The target was a DUF2835 domain-containing protein from Pseudoalteromonas.

Target sequence: MKQFLFYLDLNYEQCEQIYTGKVKSVQVTSQLGKKIRIPAHRFRSFITPSGIKEQFKLCLTENNRFISLEKLF

Starting nanobody, numbered sequentially along the chain: QVQLVESGGGLVQAGGSLRLSCGASGTDFLLIIAGWYRQASGKQRELVASIDLNGNTNYADSVKGRFTISRDNAKNTVYLQMNSLKPEDTAVYYCKAVIYRSGRHYEYWGQGTQVTVSS

The predicted pose of the binder on its target:
Amino acid sequence: MKQFLFYLDLNYEQCEQIYTGKVKSVQVTSQLGKKIRIPAHRFRSFITPSGIKEQFKLCLTENNRFISLEKLF
Amino acid sequence: QVQLVESGGGLVQAGGSLRLSCGASGTDFLLIIAGWYRQASGKQRELVASIDLNGNTNYADSVKGRFTISRDNAKNTVYLQMNSLKPEDTAVYYCKAVIYRSGRHYEYWGQGTQVTVSS
């Protein structure tokens, strides 16, 4: 199992593009400097009226299959 | 092995200030994210503030503008400066940290420190 921790700060307008499907993926940089591209739909449940301002943990299999995306703090 | 050592709690009058400290002891680790949760009697534990390696911070709405989180990476220590304290801030404050060691992330909790704000 691979774990990546990253911070995401999106305003409401950016989250609207995720919600409507205009944006298909989000590129993030982990705390350790690894760049990761995540399907945008994975973030829909985290959208608030203030956007997204959260620390996340992404878990993948050793073959890079999605396991989970969770708020960390 | 990593241990979190909390300090700085106590009794203070409304309008006063306290500074909490959370030091991570041990060797061969990197402190990734740390923060403070609090739990008032009869309530759920809630995030108060957090800070990551790059200085990104989050605050609960109830403490914005009054509390400031900071970190000293040389000491592996995280601080919570609490100003303009209110009776509603009375709670046990818990430090939480996520560390990186040997290719893995580990979560640790402090034992908690009581903060009591009197009128």

All structures and changes in binding described here were predicted by computation, and none was measured.

## Mutant 1: positions 33 and 56

The first mutant of the nanobody was Ile33→Tyr + Asn56→Ser. Ile33 in CDR1 had packed against the target's Gln55 and Phe73, and Asn56 in CDR2 against its Tyr7.

Predicted affinity decreased sharply, so the starting design remained the parent, the best design so far and the basis of the next mutant. No reliable binding pose emerged. Tyrosine may have been too bulky for position 33, although the serine could also have contributed.

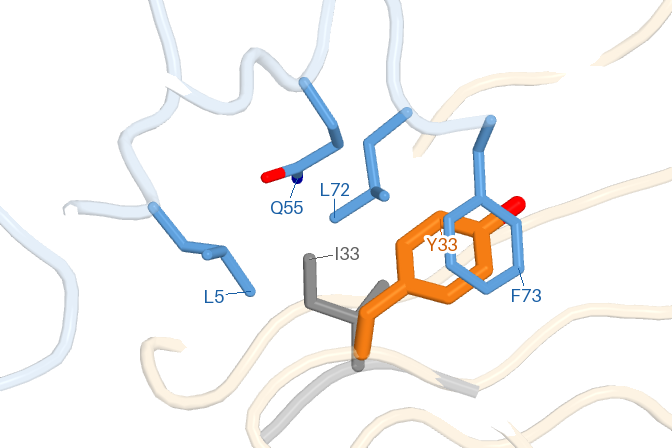
Ile33→Tyr is overlaid on the parent's pose, with the old side chain gray, the new one orange, and target Leu5, Gln55, Leu72 and Phe73 blue. Dashes in these pictures mark polar contacts in a single prediction; the description keeps to bonds found in a majority of the models.

## Mutant 2: positions 53, 54, 58 and 96

Next came Leu53→Tyr + Asn54→Gln + Asn58→Asp + Lys96→Val. Leu53 and Asn54 had only grazed target Gln31. Asn58 had hydrogen-bonded to the backbone of target Lys53, while Lys96 had bonded to the backbone of target Leu72 and rested against Phe73.

The result was a large decrease in predicted affinity, with no dependable model of the complex. Valine has no side-chain hydrogen-bond donor, and neither does charged aspartate, so losing the bonds to the target's backbone was one plausible cause.

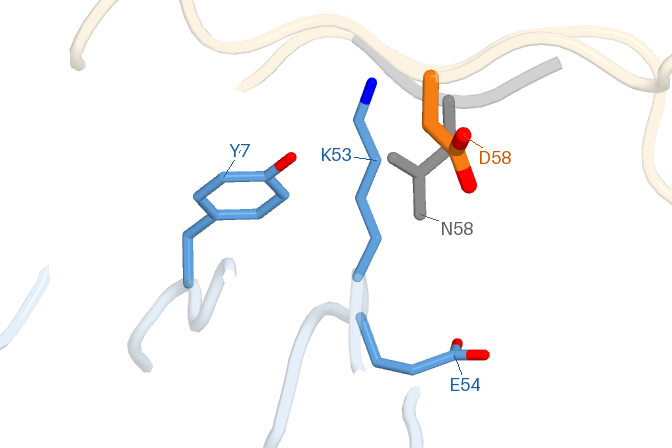
Asn58→Asp is shown beside target Tyr7, Lys53 and Glu54.

## Mutant 3: position 52

Asp52→Glu altered a CDR2 residue that had both packed against and hydrogen-bonded to target Gln31 and Gln55.

This mutation alone decreased predicted affinity greatly and left the pose uncertain. Glutamate keeps the charge but adds a methylene group, which suggested that the reach of the side chain mattered. A longer one probably could not present its carboxylate to the glutamines in the same way.

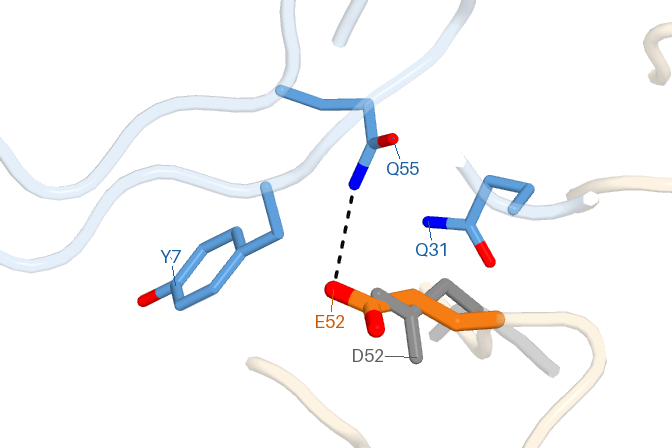
Asp52→Glu is shown with target Tyr7, Gln31 and Gln55.

## Mutant 4: positions 35 and 96

Gly35→Asp + Lys96→Ile changed residues facing the target's C-terminus. Gly35 had lightly touched target Phe73, and Lys96 had packed against that residue while bonding to the Leu72 backbone.

Predicted affinity fell steeply, and the nanobody could not be placed with confidence. Aspartate may have forced a charge up against the phenyl ring, and isoleucine could not supply lysine's hydrogen bond. Either might have been enough.

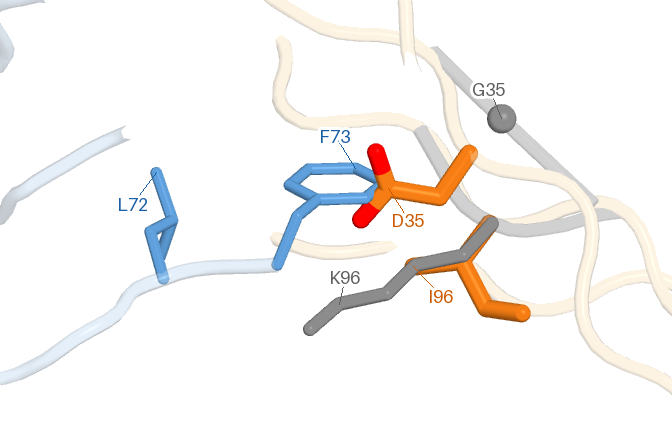
Lys96→Ile and Gly35→Asp appear next to target Leu72 and Phe73.

## Mutant 5: position 32

Ile32→Thr put a smaller, more polar side chain in CDR1, where isoleucine had leaned on target Gln31.

Predicted affinity increased, and this mutant became the parent. Thr32 itself only brushed target Leu5, Gln31 and Leu32, and the gains appeared elsewhere. The binder's Ile33 now also packed against target Leu5 and Gln31, and the backbone of its Leu53 hydrogen-bonded to Gln31. Trimming one side chain apparently let other residues settle closer.

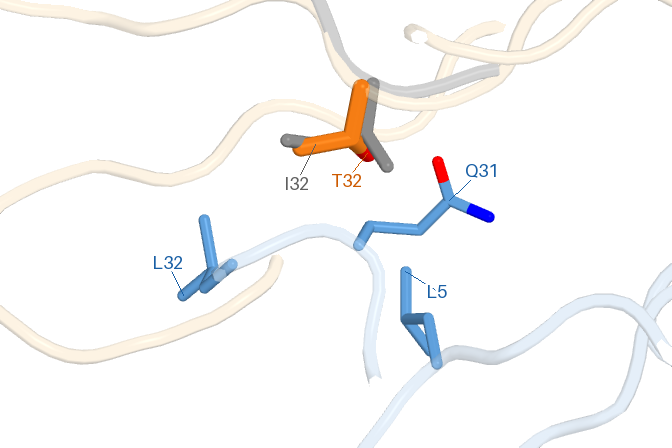
Ile32→Thr is shown among target Leu5, Gln31 and Leu32.

## Mutant 6: positions 33, 52, 98 and 105

Ile33→Met + Asp52→Thr + Val98→Ile + His105→Gln involved all three CDRs. Ile33 had sat among target Leu5, Gln31, Gln55 and Phe73, and Asp52 had bonded to those glutamines. In CDR3, Val98 had contacted target Leu5, Leu72 and Phe73, and His105 target Leu5 and Leu32.

A large decrease in predicted affinity followed, without a trustworthy pose. Given its earlier sensitivity, position 52 was a reasonable suspect, but the effects could not be separated.

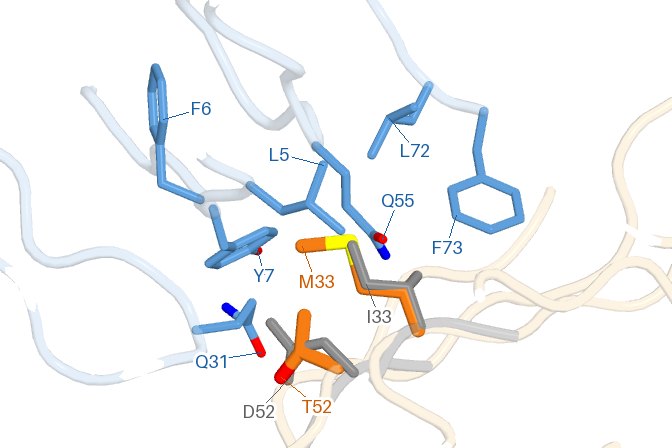
Ile33→Met and Asp52→Thr are drawn with target residues including Leu5, Gln31, Gln55 and Phe73.

## Mutant 7: positions 96 and 105

Lys96→Arg + His105→Gly replaced the lysine that had engaged target Leu72 and Phe73 and the histidine that had lain against target Leu5 and Leu32.

The pair decreased predicted affinity severely, and no clear binding arrangement was found. Arginine kept the positive charge, but its broad guanidinium group may have fitted poorly. Glycine removed a packing side chain and may also have loosened CDR3.

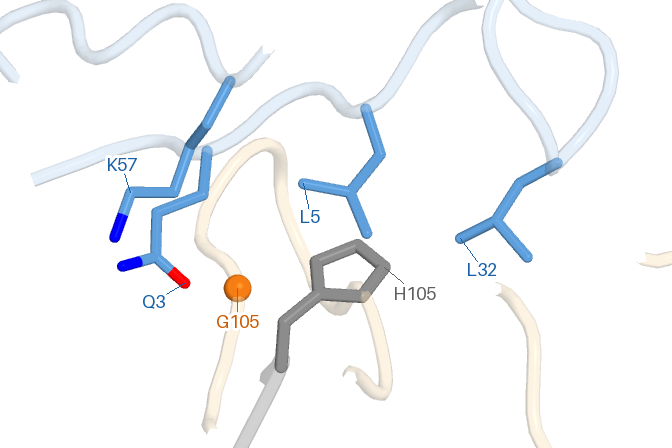
His105→Gly is overlaid on the parent's pose near target Gln3, Leu5, Leu32 and Lys57.

## Mutant 8: positions 32, 52, 100 and 105

This mutant combined Thr32→Ser + Asp52→Asn + Tyr100→Leu + His105→Tyr. Thr32 had made only glancing contacts, and Asp52 had bonded to target Gln31 and Gln55. Tyr100 and His105 had both touched target Leu32, with His105 also reaching Leu5.

Predicted affinity was essentially unchanged, and the parent was kept. Asn52 bonded to target Gln55 but no longer to Gln31, while Ser32 and Leu100 scarcely reached the target. The binder also lost Ile33's packing with target Gln31, Val98's with target Leu5, and a salt bridge from Glu107 to target Lys57. Tyr105, however, packed against target Gln3 and Leu5 and bonded to Gln3 through its own backbone. Gains and losses may have cancelled.

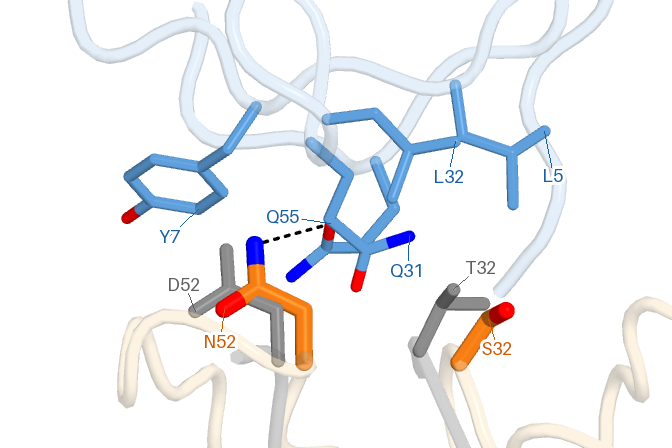
Asp52→Asn and Thr32→Ser are shown with target Leu5, Tyr7, Gln31, Leu32 and Gln55.

## Mutant 9: positions 30, 58, 96 and 100

The mutations were Leu30→Phe + Asn58→Ser + Lys96→Ser + Tyr100→Phe. Leu30 had skimmed target Leu32, which Tyr100 had contacted more fully. Asn58 and Lys96 had bonded to the target's backbone at Lys53 and Leu72, respectively.

Predicted affinity dropped far below the parent's, and the pose was unresolved. The serines may have been too short to keep those bonds. Every replacement of Lys96 had now accompanied a large decrease, though always alongside other mutations.

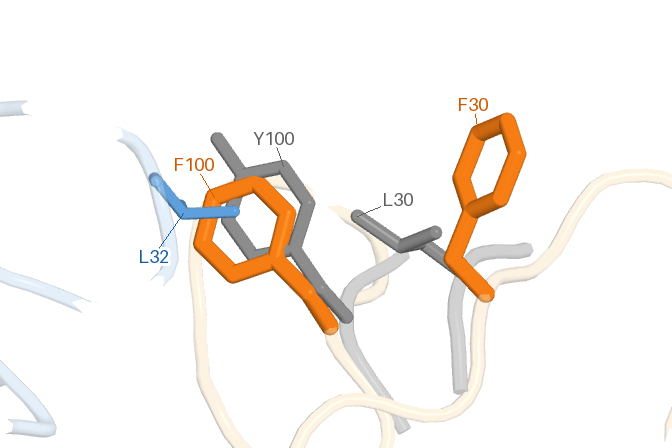
Tyr100→Phe and Leu30→Phe are superimposed on the parent's pose beside target Leu32.

## Mutant 10: positions 58 and 105

Asn58→Ile + His105→Tyr came next. Asn58 had packed against target Lys53 and bonded to its backbone, and His105 had rested on target Leu5 and Leu32.

Together they increased predicted affinity, and both were carried forward in the new parent. Ile58 gave up the hydrogen bond but packed across target Tyr7, Lys53 and Glu54, while Tyr105 lay against target Gln3 and Leu5. Even charged residues have nonpolar stretches that an isoleucine can cover, so broader packing may have outweighed the lost bond. Neither mutation was tested alone.

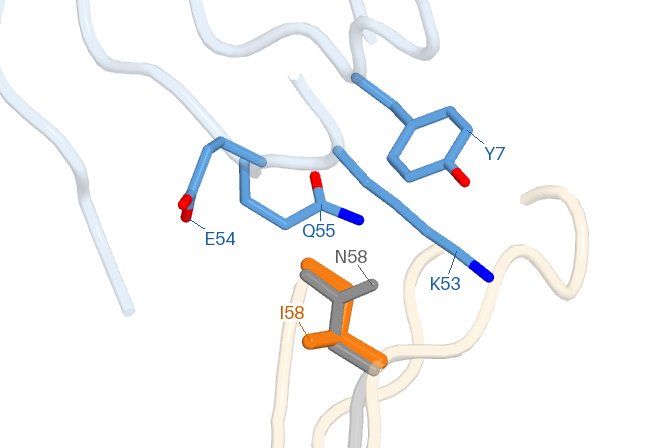
Asn58→Ile is shown facing target Tyr7, Lys53, Glu54 and Gln55.

## Mutant 11: positions 56, 58, 98 and 105

Asn56→Leu + Ile58→Leu + Val98→Ile + Tyr105→Arg altered CDR2 and CDR3. Asn56 and Ile58 had shared target Tyr7, with Ile58 extending to Lys53 and Glu54. Val98 had met target Leu72 and Phe73, and Tyr105 target Gln3 and Leu5.

The decrease in predicted affinity was large, and no credible pose remained to explain it. Altered shapes around target Tyr7, or a flexible cation in place of the ring at binder position 105, were possible causes.

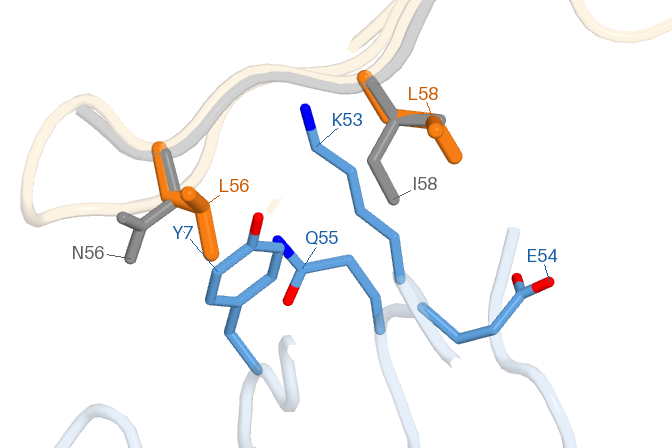
Ile58→Leu and Asn56→Leu are placed on the parent's pose with target Tyr7, Lys53, Glu54 and Gln55.

## Mutant 12: position 98

Val98→Ile was then made alone, adding one carbon to a side chain that had packed against target Leu72 and Phe73.

Predicted affinity held about level, so the parent stayed. Ile98 kept those contacts and also reached target Leu5. The site seemed to accept either branched residue, which pointed to the other mutations as the likelier trouble in mutants 6 and 11.

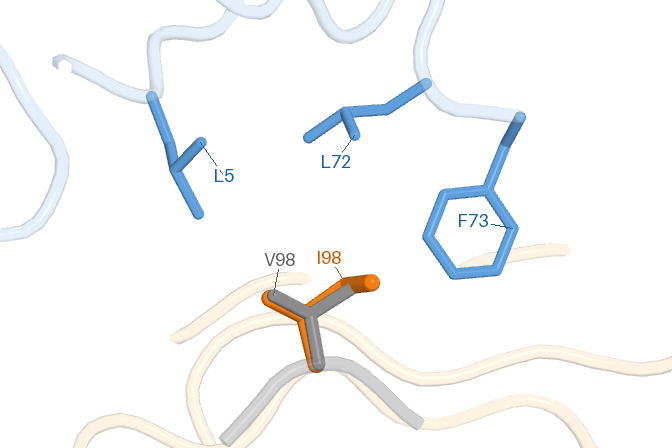
Val98→Ile is shown with target Leu5, Leu72 and Phe73.

## Mutant 13: positions 32, 34, 50 and 58

This mutant carried Thr32→Met + Ala34→Gly + Ser50→Ala + Ile58→Glu. Thr32 had grazed target Leu5 and Gln31. Ser50 and, faintly, Ala34 had touched target Phe73, and Ile58 had covered target Tyr7, Lys53 and Glu54.

Predicted affinity decreased sharply. Met32 packed against target Leu5, Gln31 and Leu32, and Ala50 still met Phe73, but Gly34 had no lasting contact. Glu58 lost isoleucine's packing and sat close to target Glu54, where like charges probably repelled.

The binder also lost Asp52's bond and Leu53's packing to target Gln31, along with Val98's contact with target Leu72. Renewed bulk at position 32 may have displaced the residues around that glutamine.

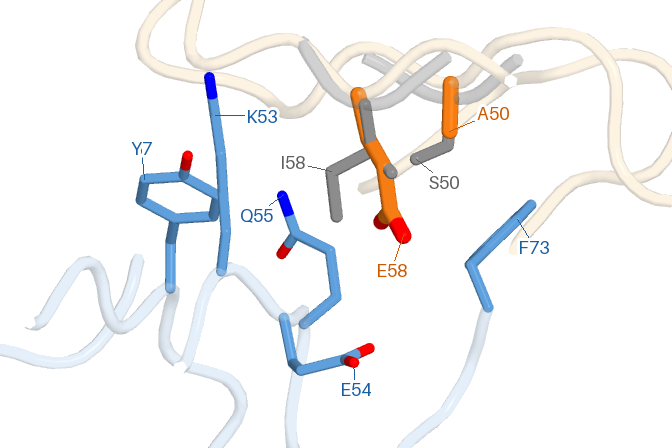
Ile58→Glu and Ser50→Ala appear with target Tyr7, Lys53, Glu54, Gln55 and Phe73.

## Mutant 14: positions 28, 98, 101 and 102

In Asp28→Ser + Val98→Ile + Arg101→Ile + Ser102→Arg, only Val98 had been in steady contact with the target, at Leu72 and Phe73.

An increase in predicted affinity made this the parent, with all four mutations retained. Ile98 packed against target Leu5 and Phe73, while the other three positions still made no consistent contact. Because Val98→Ile alone had been neutral, the contacts did not explain the gain. An indirect effect on loop shape or overall charge was possible.

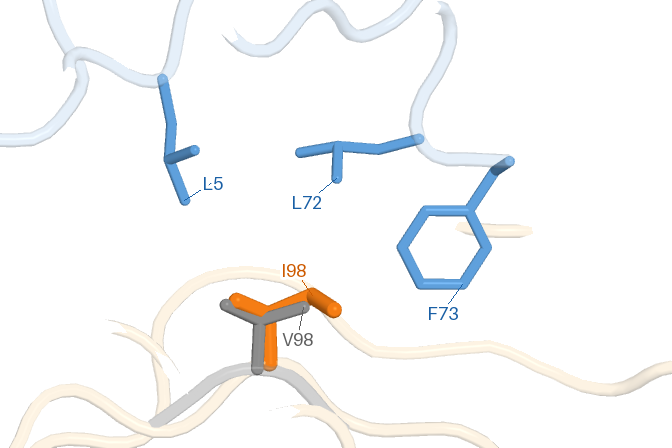
Val98→Ile is drawn beside target Leu5, Leu72 and Phe73.

## Mutant 15: positions 33 and 105

Ile33→Tyr + Tyr105→Leu added an aromatic ring at one site and removed one from another. Ile33 had nestled among target Leu5, Gln31, Gln55 and Phe73, and Tyr105 had covered target Gln3 and Leu5.

Predicted affinity fell heavily, and the complex could not be modelled reliably. As in mutant 1, tyrosine may have overfilled the space at position 33, though here too a second mutation could have shared the blame.

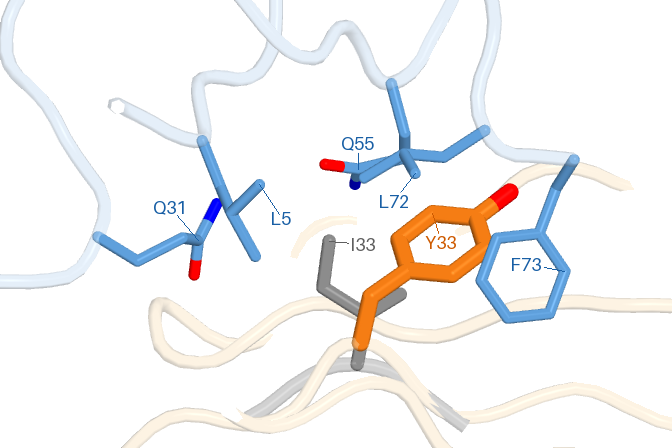
Ile33→Tyr is overlaid on the parent's pose among target Leu5, Gln31, Gln55, Leu72 and Phe73.

## Mutant 16: positions 34 and 52

Ala34→Trp + Asp52→Val replaced an alanine that had just reached target Phe73 and the aspartate that had bonded to target Gln31 and Gln55.

These mutations greatly decreased predicted affinity and gave no convincing pose. Valine's side chain cannot hydrogen-bond to the glutamines, and tryptophan was probably hard to fit into an alanine's space.

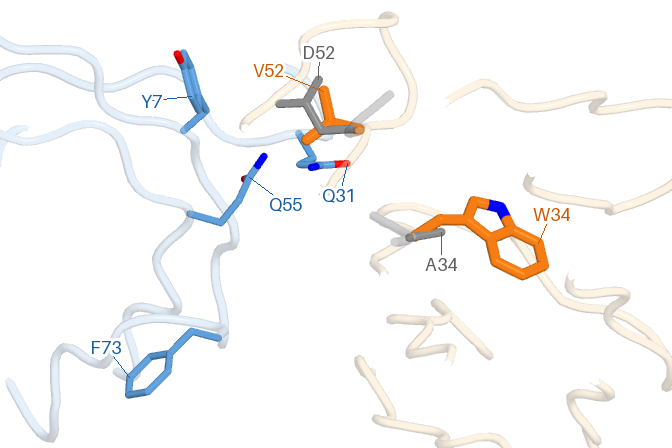
Asp52→Val and Ala34→Trp are shown with target Tyr7, Gln31, Gln55 and Phe73.

## Mutant 17: position 105

Tyr105→Ser put a small polar residue where the ring had packed against target Gln3 and Leu5.

Predicted affinity decreased, and the parent was retained. Ser105 still touched target Leu5 and hydrogen-bonded to Gln3 through both backbone and side chain. The binder's Tyr100 gained packing and a hydrogen bond with target Gln3, and its Thr32 now pressed on target Gln31.

However, Ile33 lost its packing with target Leu5 and Gln31, and Leu53 lost its backbone bond to Gln31. These were the very contacts gained in mutant 5. The nanobody may have shifted toward target Gln3, gaining hydrogen bonds at the cost of a more valuable fit.

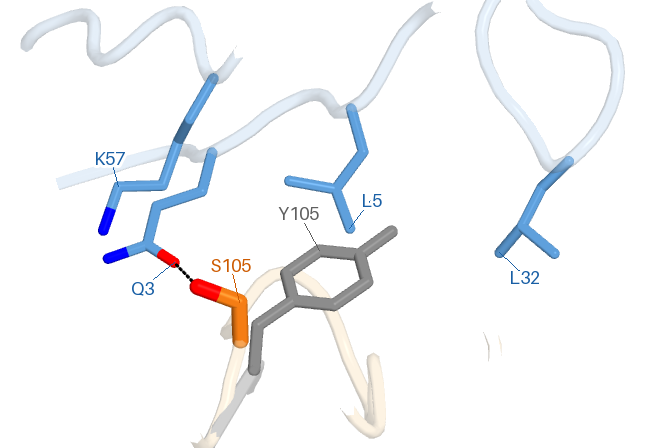
Tyr105→Ser is shown near target Gln3, Leu5, Leu32 and Lys57.

## The resulting design

Mutant 14 was the best overall, with a large increase in predicted affinity over the start. It carried Asp28→Ser + Ile32→Thr + Asn58→Ile + Val98→Ile + Arg101→Ile + Ser102→Arg + His105→Tyr.

Final sequence: QVQLVESGGGLVQAGGSLRLSCGASGTSFLLTIAGWYRQASGKQRELVASIDLNGNTIYADSVKGRFTISRDNAKNTVYLQMNSLKPEDTAVYYCKAIIYIRGRYYEYWGQGTQVTVSS

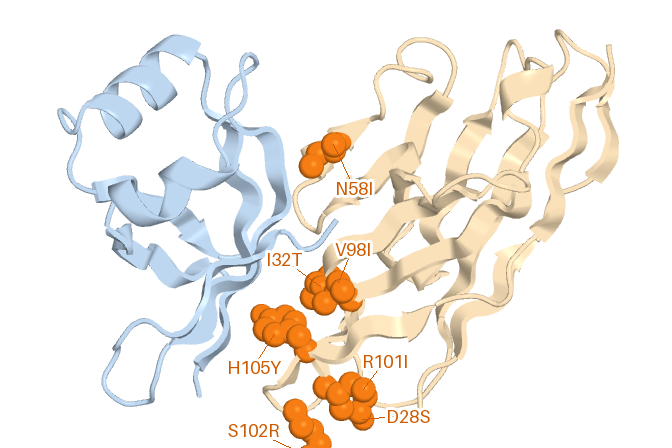
The final complex is shown with the target pale blue, the binder pale orange, and side chains that differ from the start as orange spheres.

## What the predictions favored

The favored designs surrounded target Phe73 with the binder's Ile33, Ser50, Lys96, framework residues Tyr37 and Leu47, and valine or isoleucine at 98. Lys96 also bonded to the backbone of target Leu72. Target Gln31 and Gln55 called for a short hydrogen-bonding residue at binder position 52, with aspartate retained and asparagine tolerated in one combination. A small residue at 32, such as threonine, appeared to let Ile33 and the Leu53 backbone reach target Gln31.

Elsewhere, the predictions favored nonpolar Ile58, lying with Asn56 against target Tyr7, in combination with aromatic Tyr105 over target Gln3 and Leu5. The binder's Tyr100 covered target Leu32.

Single mutations argued against glutamate at 52 and serine at 105. Combined mutations argued, less certainly, against replacing Lys96, adding bulk at 33 or 34, and placing an acid at 35 or at 58, near target Glu54. Overall, the predictions favored a close fit that preserved the polar contacts to target Gln31, Gln55 and Leu72.